Researcher: How does a binder cover a surface where acidic side chains, which are costly to pull out of water, lie among greasy ones? That is the problem at this site on glycine cleavage system H protein, and the starting design is a helical minibinder of 66 residues.

Target: MIPEDLKYTREHEWLRMEDDLAVVGITDYAQRELGDVVFVDLPAVGSTVQQGEIFGSIDSVKTASDLYSPISGEVVEINSALADDPALVNTDPYGKGWMIKVRPRDESELDNLLTPQEYREYVREE

Starting binder: SKSFKQVFAEQFLESKDEEEFLARMDRIFAEQGVSAERRRRLIKKGRKKYRRDLRRGGSFARAVLQ

The two are predicted to dock like this:
């Protein structure tokens, strides 16, 4: 499932603009590839992230992956529910499984991200 | 099969202390075929989660199992 209102990275993160904040998580494709998520490590509120650089990490039972920010800016909120229930990333990756909210430094960075159609082509949905 | 949340809650409530909890979780991961190196990473993260839940008096684990 690839929502039409989002932007995407080649590392399988999604971005949704909600007012002036960018909400970030990982795609349905990514959570299927990881399997059962057991830990999600997120940055501190107030920290700065840069487009294309690591903001956190995610562990399933058998593997770990770095999380790459789709946009530069200040982290203004993290999803604290993931500390207790990381499986929300599996069950609701585009909703309750969200990870960070960033106040963008430069909204023109959105132009560097994949559209839903570009992302669909990239993953070749199978 | 049981979710990780359920497994964590069961082992949290059944263990007398942190050491026993971590030993039980390590055994569970080993039985699933997780390598020793990866288990060390998972146990390190599990210790942080255990201590966080302990500071909340274990009520979270009990709620998960009800």
């Amino acid at each position: 499932m690839i929502p039409e209102d989002l932007k995407y990275t080649r590392e399988h993160e999604w971005l949704r603009m909600e007012d002036d904040l960018a909400v970030v998580g990982i795609t349905d494709y990514a959570q299927r590839e990881l399997g059962d998520v057991v830990f999600v490590d997120l940055p501190a509120v107030g920290s700065t992230v840069q487009q294309g650089e690591i903001f956190g990490s995610i562990d399933s039972v058998k593997t770990a992956s770095d999380l790459y920010s789709p946009i530069s800016g200040e982290v203004v909120e993290i999803n604290s529910a993931l500390a207790d229930d990381p499986a929300l990333v599996n069950t609701d990756p585009y909703g309750k499984g969200w990870m960070i909210k960033v106040r963008p430094r430069d909204e023109s960075e959105l132009d560097n991200l994949l559209t839903p159609q570009e992302y669909r082509e990239y993953v070749r949905e199978e | 099969s049981k979710s990780f949340k359920q497994v964590f809650a069961e082992q949290f409530l059944e263990s007398k202390d942190e050491e026993e909890f971590l030993a039980r979780m390590d055994r569970i991961f080993a039985e699933q075929g997780v390598s020793a190196e990866r288990r060390r990473r998972l146990i390190k993260k599990g210790r942080k989660k255990y201590r966080r839940d302990l500071r909340r008096g274990g009520s979270f684990a009990r709620a998960v199992l009800q």

Modeller: The structures and outcomes I describe are a model's predictions, plausible but unverified by measurement.

Researcher: The first step is p.Lys5Arg + p.Lys45Arg, in binder helices 1 and 3. What happens?

Modeller: The modelled interface deteriorates sharply, leaving no reliable pose. Binder Lys5 originally forms a salt bridge with target Asp85, while Lys45 lies against target Phe39 and bridges Asp41 and Asp59. Arginine keeps the charge, so its broader tip may be the problem, but neither mutation can be blamed alone.

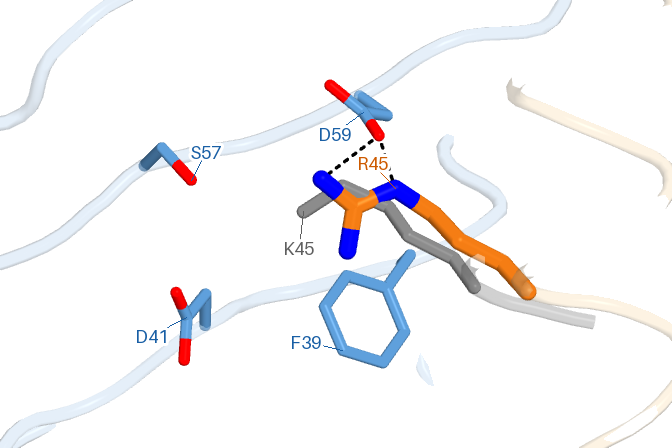
Binder p.Lys45Arg, old side chain gray and new orange, with target Phe39, Asp41, Ser57 and Asp59 in blue. Dashes in these pictures mark polar contacts in a single prediction; the text goes by what most predictions agree on, which may be fewer bonds.

Researcher: And p.Asp53Thr, in helix 3?

Modeller: It brings a large deterioration, and the binder's placement becomes uncertain. Its Asp53 has no steady target contact, so the contacts don't explain this.

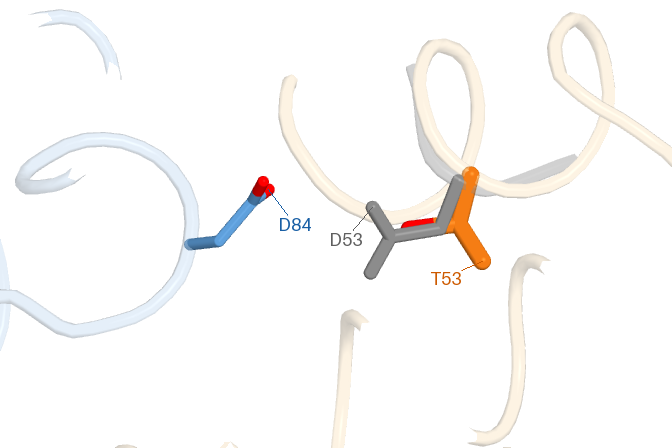
Binder p.Asp53Thr, laid onto the earlier pose, with target Asp84.

Researcher: What about p.Arg38Gln, in the same helix?

Modeller: Again the modelled interface deteriorates greatly, with no dependable pose. Binder Arg38 pairs with target Asp59, hydrogen-bonds to the backbone of Ser60, Val61 and Thr63, and rests against Lys62 and Thr63. Shorter, neutral glutamine probably gives up that network without offering much in return.

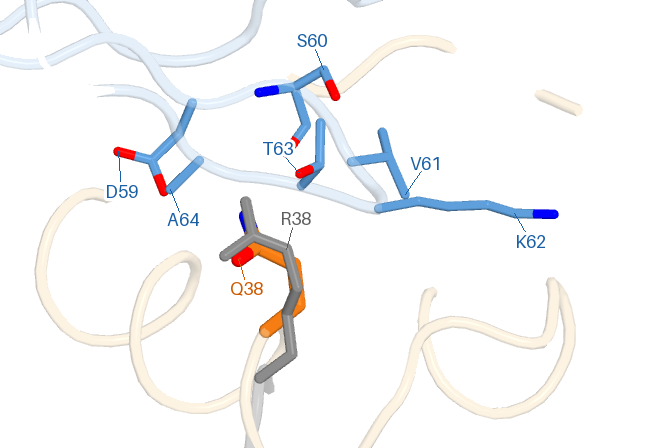
Binder p.Arg38Gln, laid onto the earlier pose, with target Asp59 through Ala64.

Researcher: How does p.Lys5Phe + p.Gln32Asn fare?

Modeller: The modelled interface holds about level, so the starting design remains the reference, the best so far. Binder Phe5 trades the salt bridge to target Asp85 for packing against Val38 and Pro86. In helix 2, Asn32 loses glutamine's faint contact with target Val61, which binder Phe4 now reaches. Gains and losses may cancel.

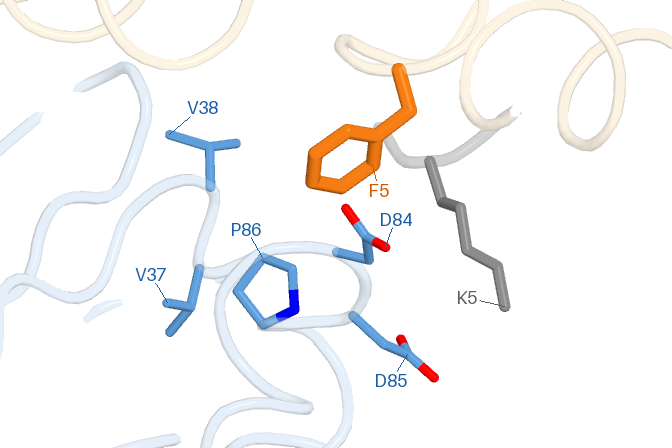
Binder p.Lys5Phe with target Val38, Asp85 and Pro86.

Researcher: What does p.Asp53Glu do?

Modeller: It improves the modelled interface and becomes the reference. Neither side chain steadily contacts the target. Since threonine fares badly here, negative charge may matter to the binder's own helix, and glutamate generally suits helices better than aspartate.

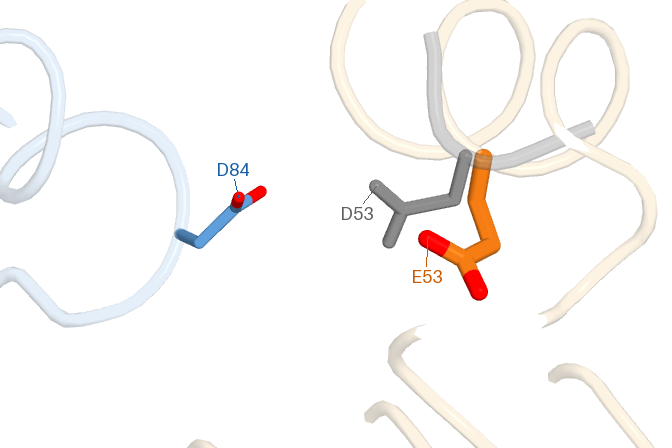
Binder p.Asp53Glu with target Asp84.

Researcher: And p.Lys45His?

Modeller: A steep deterioration follows, with no trustworthy pose. Histidine is shorter and mostly neutral, so it probably cannot replace lysine between target Asp41 and Asp59.

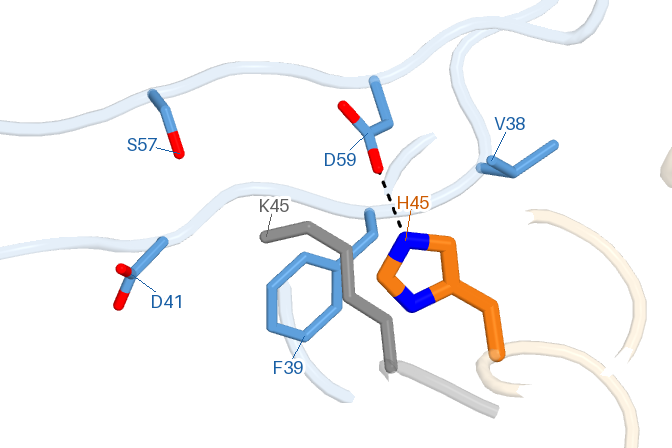
Binder p.Lys45His with target Phe39, Asp41 and Asp59.

Researcher: What comes of p.Arg38Leu?

Modeller: The modelled interface improves, and the mutation is kept. Binder Leu38 gives up arginine's salt bridge and hydrogen bonds but still packs against target Lys62 and Thr63. Binder Val34 now meets target Val61, and binder Leu42 meets target Val38. Unlike glutamine, leucine may repay the lost polar bonds by completing a nonpolar patch.

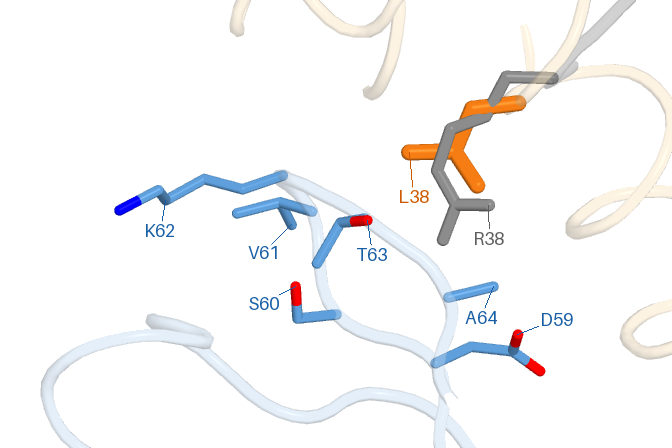
Binder p.Arg38Leu with target Asp59 through Ala64.

Researcher: What about p.Val34Phe, in the loop before helix 3?

Modeller: The modelled interface deteriorates. The ring lands on target Val38 instead of Val61, and the pose shifts. Binder Phe4 loses target Val38, while binder Lys5 moves from target Asp85 to Ala83 and Asp84. The extra bulk seems to displace the binder, and valine stays.

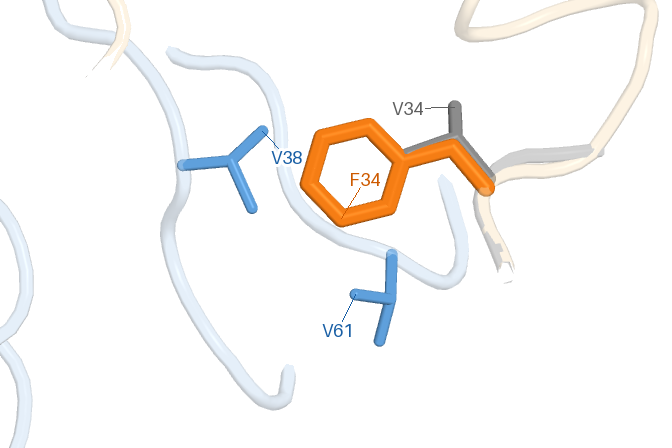
Binder p.Val34Phe with target Val38 and Val61, the old binder laid onto the new pose.

Researcher: And p.Arg52Leu + p.Arg56Lys, late in helix 3?

Modeller: The deterioration is severe, and no clear pose emerges. Both arginines form salt bridges with target Asp84 in the reference. Leucine removes one charge and lysine shortens the other's reach, but their effects cannot be separated.

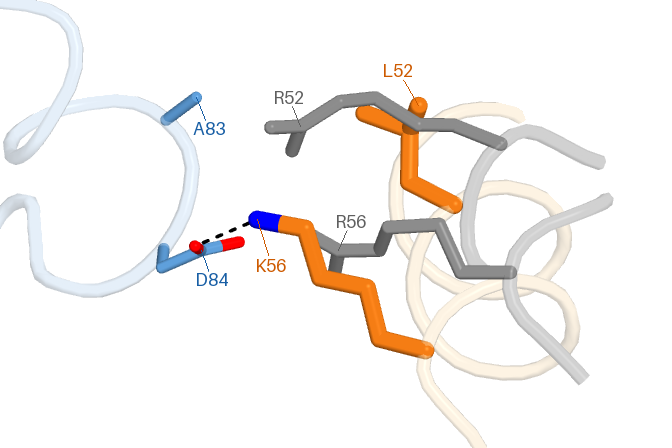
Binder p.Arg52Leu + p.Arg56Lys with target Ala83 and Asp84.

Researcher: How about p.Lys49Tyr, also in helix 3?

Modeller: The modelled interface deteriorates badly, leaving the placement in doubt. Binder Lys49 lies along target Phe39 and hydrogen-bonds to the backbone of Ala83. A rigid ring probably cannot do both jobs as a flexible chain tipped with an amine can.

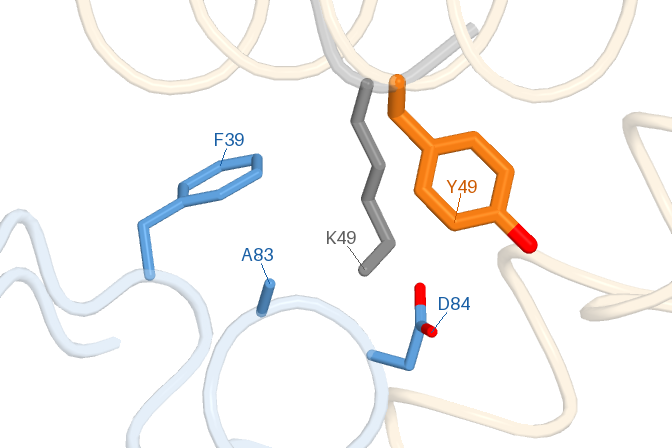
Binder p.Lys49Tyr, laid onto the earlier pose, with target Phe39, Ala83 and Asp84.

Researcher: What follows from p.Gly46Ala, midway along that helix?

Modeller: The modelled interface improves, giving a new reference. Alanine, like glycine, only grazes target Phe39, so the benefit may come from a steadier helix.

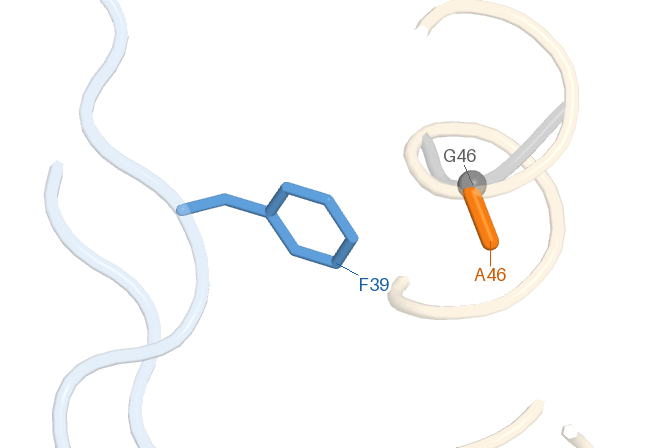
Binder p.Gly46Ala with target Phe39.

Researcher: And p.Gln32Met + p.Arg55Ala?

Modeller: Together they improve the modelled interface, and both carry forward. Binder Met32 packs against target Val61, which glutamine only brushes, while position 55 in helix 3 has no steady target contact before or after. The nonpolar packing is a plausible cause, but this step doesn't isolate it.

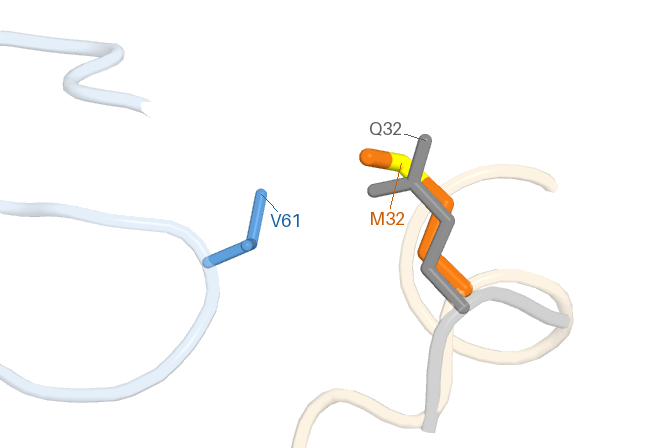
Binder p.Gln32Met with target Val61.

Researcher: What does p.Leu38Glu do?

Modeller: It makes the modelled interface deteriorate sharply. Binder Glu38 loses leucine's contacts with target Lys62 and Thr63, and binder Val34 and Leu42 lose target Val61 and Val38, respectively. A carboxylate is probably costly to bury here, and target Asp59 may repel it.

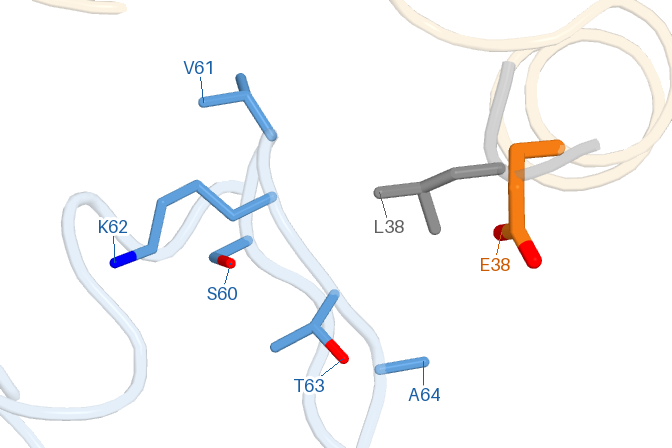
Binder p.Leu38Glu with target Ser60 through Ala64.

Researcher: How does p.Met32Ala compare?

Modeller: The modelled interface is about as good as before, and the reference keeps methionine. Alanine loses the packing against target Val61, so that contact appears dispensable. This cautions against crediting methionine alone for the earlier gain.

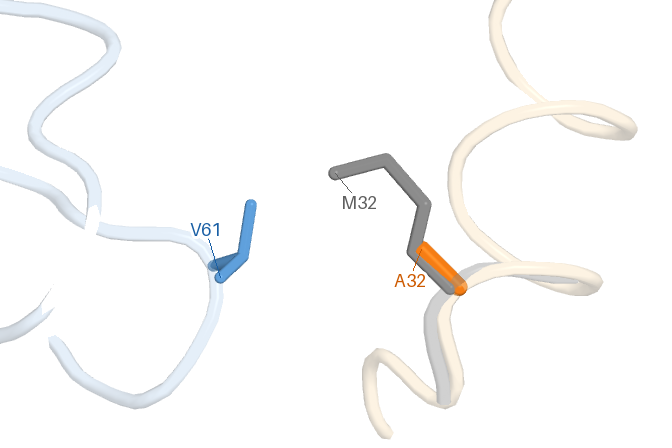
Binder p.Met32Ala with target Val61.

Researcher: And p.Arg52Lys?

Modeller: There is no appreciable change, so arginine stays. In the reference, binder Arg52 bridges target Asp84 and hydrogen-bonds to the backbone of Ala83, whereas lysine merely skims Ala83. Keeping a positive charge may suffice while binder Arg56 is present.

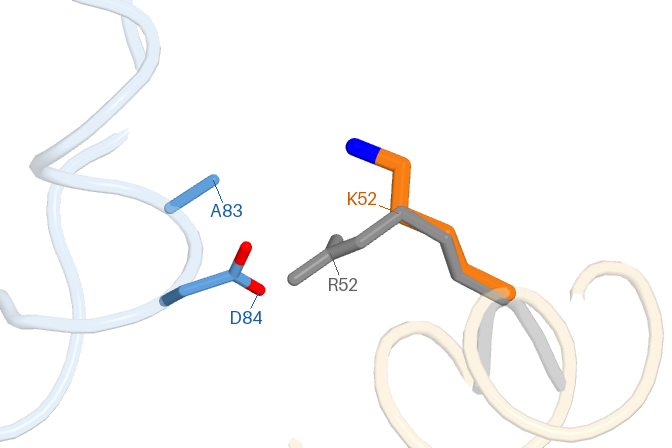
Binder p.Arg52Lys with target Ala83 and Asp84.

Researcher: What about p.Leu38Trp + p.Arg56His?

Modeller: The modelled interface deteriorates heavily. Binder Trp38 retains contact with target Lys62 and Thr63, adding Ala64 and a hydrogen bond to the backbone of Ser60. However, binder His56 loses the salt bridge to target Asp84, and binder Leu42 loses target Val38. Crowding, lost charge or both could be responsible.

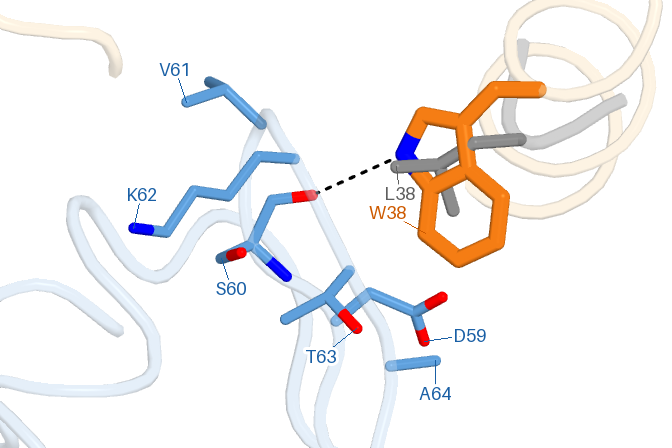
Binder p.Leu38Trp with target Asp59 through Ala64.

Researcher: Which design is best overall?

Modeller: The one carrying p.Gln32Met + p.Arg38Leu + p.Gly46Ala + p.Asp53Glu + p.Arg55Ala. Its interface is confidently predicted and greatly improved over the start.

Final binder: SKSFKQVFAEQFLESKDEEEFLARMDRIFAEMGVSAELRRRLIKKARKKYRRELARGGSFARAVLQ

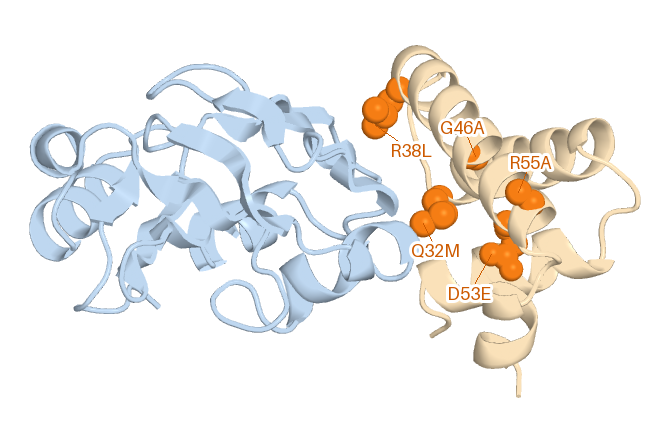
The final complex, target pale blue and binder pale orange, with side chains that differ from the start as orange spheres.

Researcher: So what does this target want from a binder?

Modeller: The predictions favor long, positive side chains along helix 3: Arg41 for target Asp59, Lys45 for target Asp41 and Asp59, Lys49 for target Phe39 and the Ala83 backbone, and Arg52 and Arg56 for target Asp84. Lysine is tolerated at binder position 52.

Beside these, they favor nonpolar packing: binder Phe4 and Leu42 on target Val38 and Phe39, binder Val34 on target Val61, and binder Leu38 on target Lys62 and Thr63. The binder's Ala46 and Glu53 seem to help indirectly, while its positions 5 and 32 look more permissive.

In the binder, they disfavor glutamine or glutamate at 38, phenylalanine at 34, histidine at 45, tyrosine at 49 and threonine at 53. Arginine at 45, tryptophan at 38, leucine at 52 and replacements for Arg56 also look risky, though that evidence comes only from paired mutations.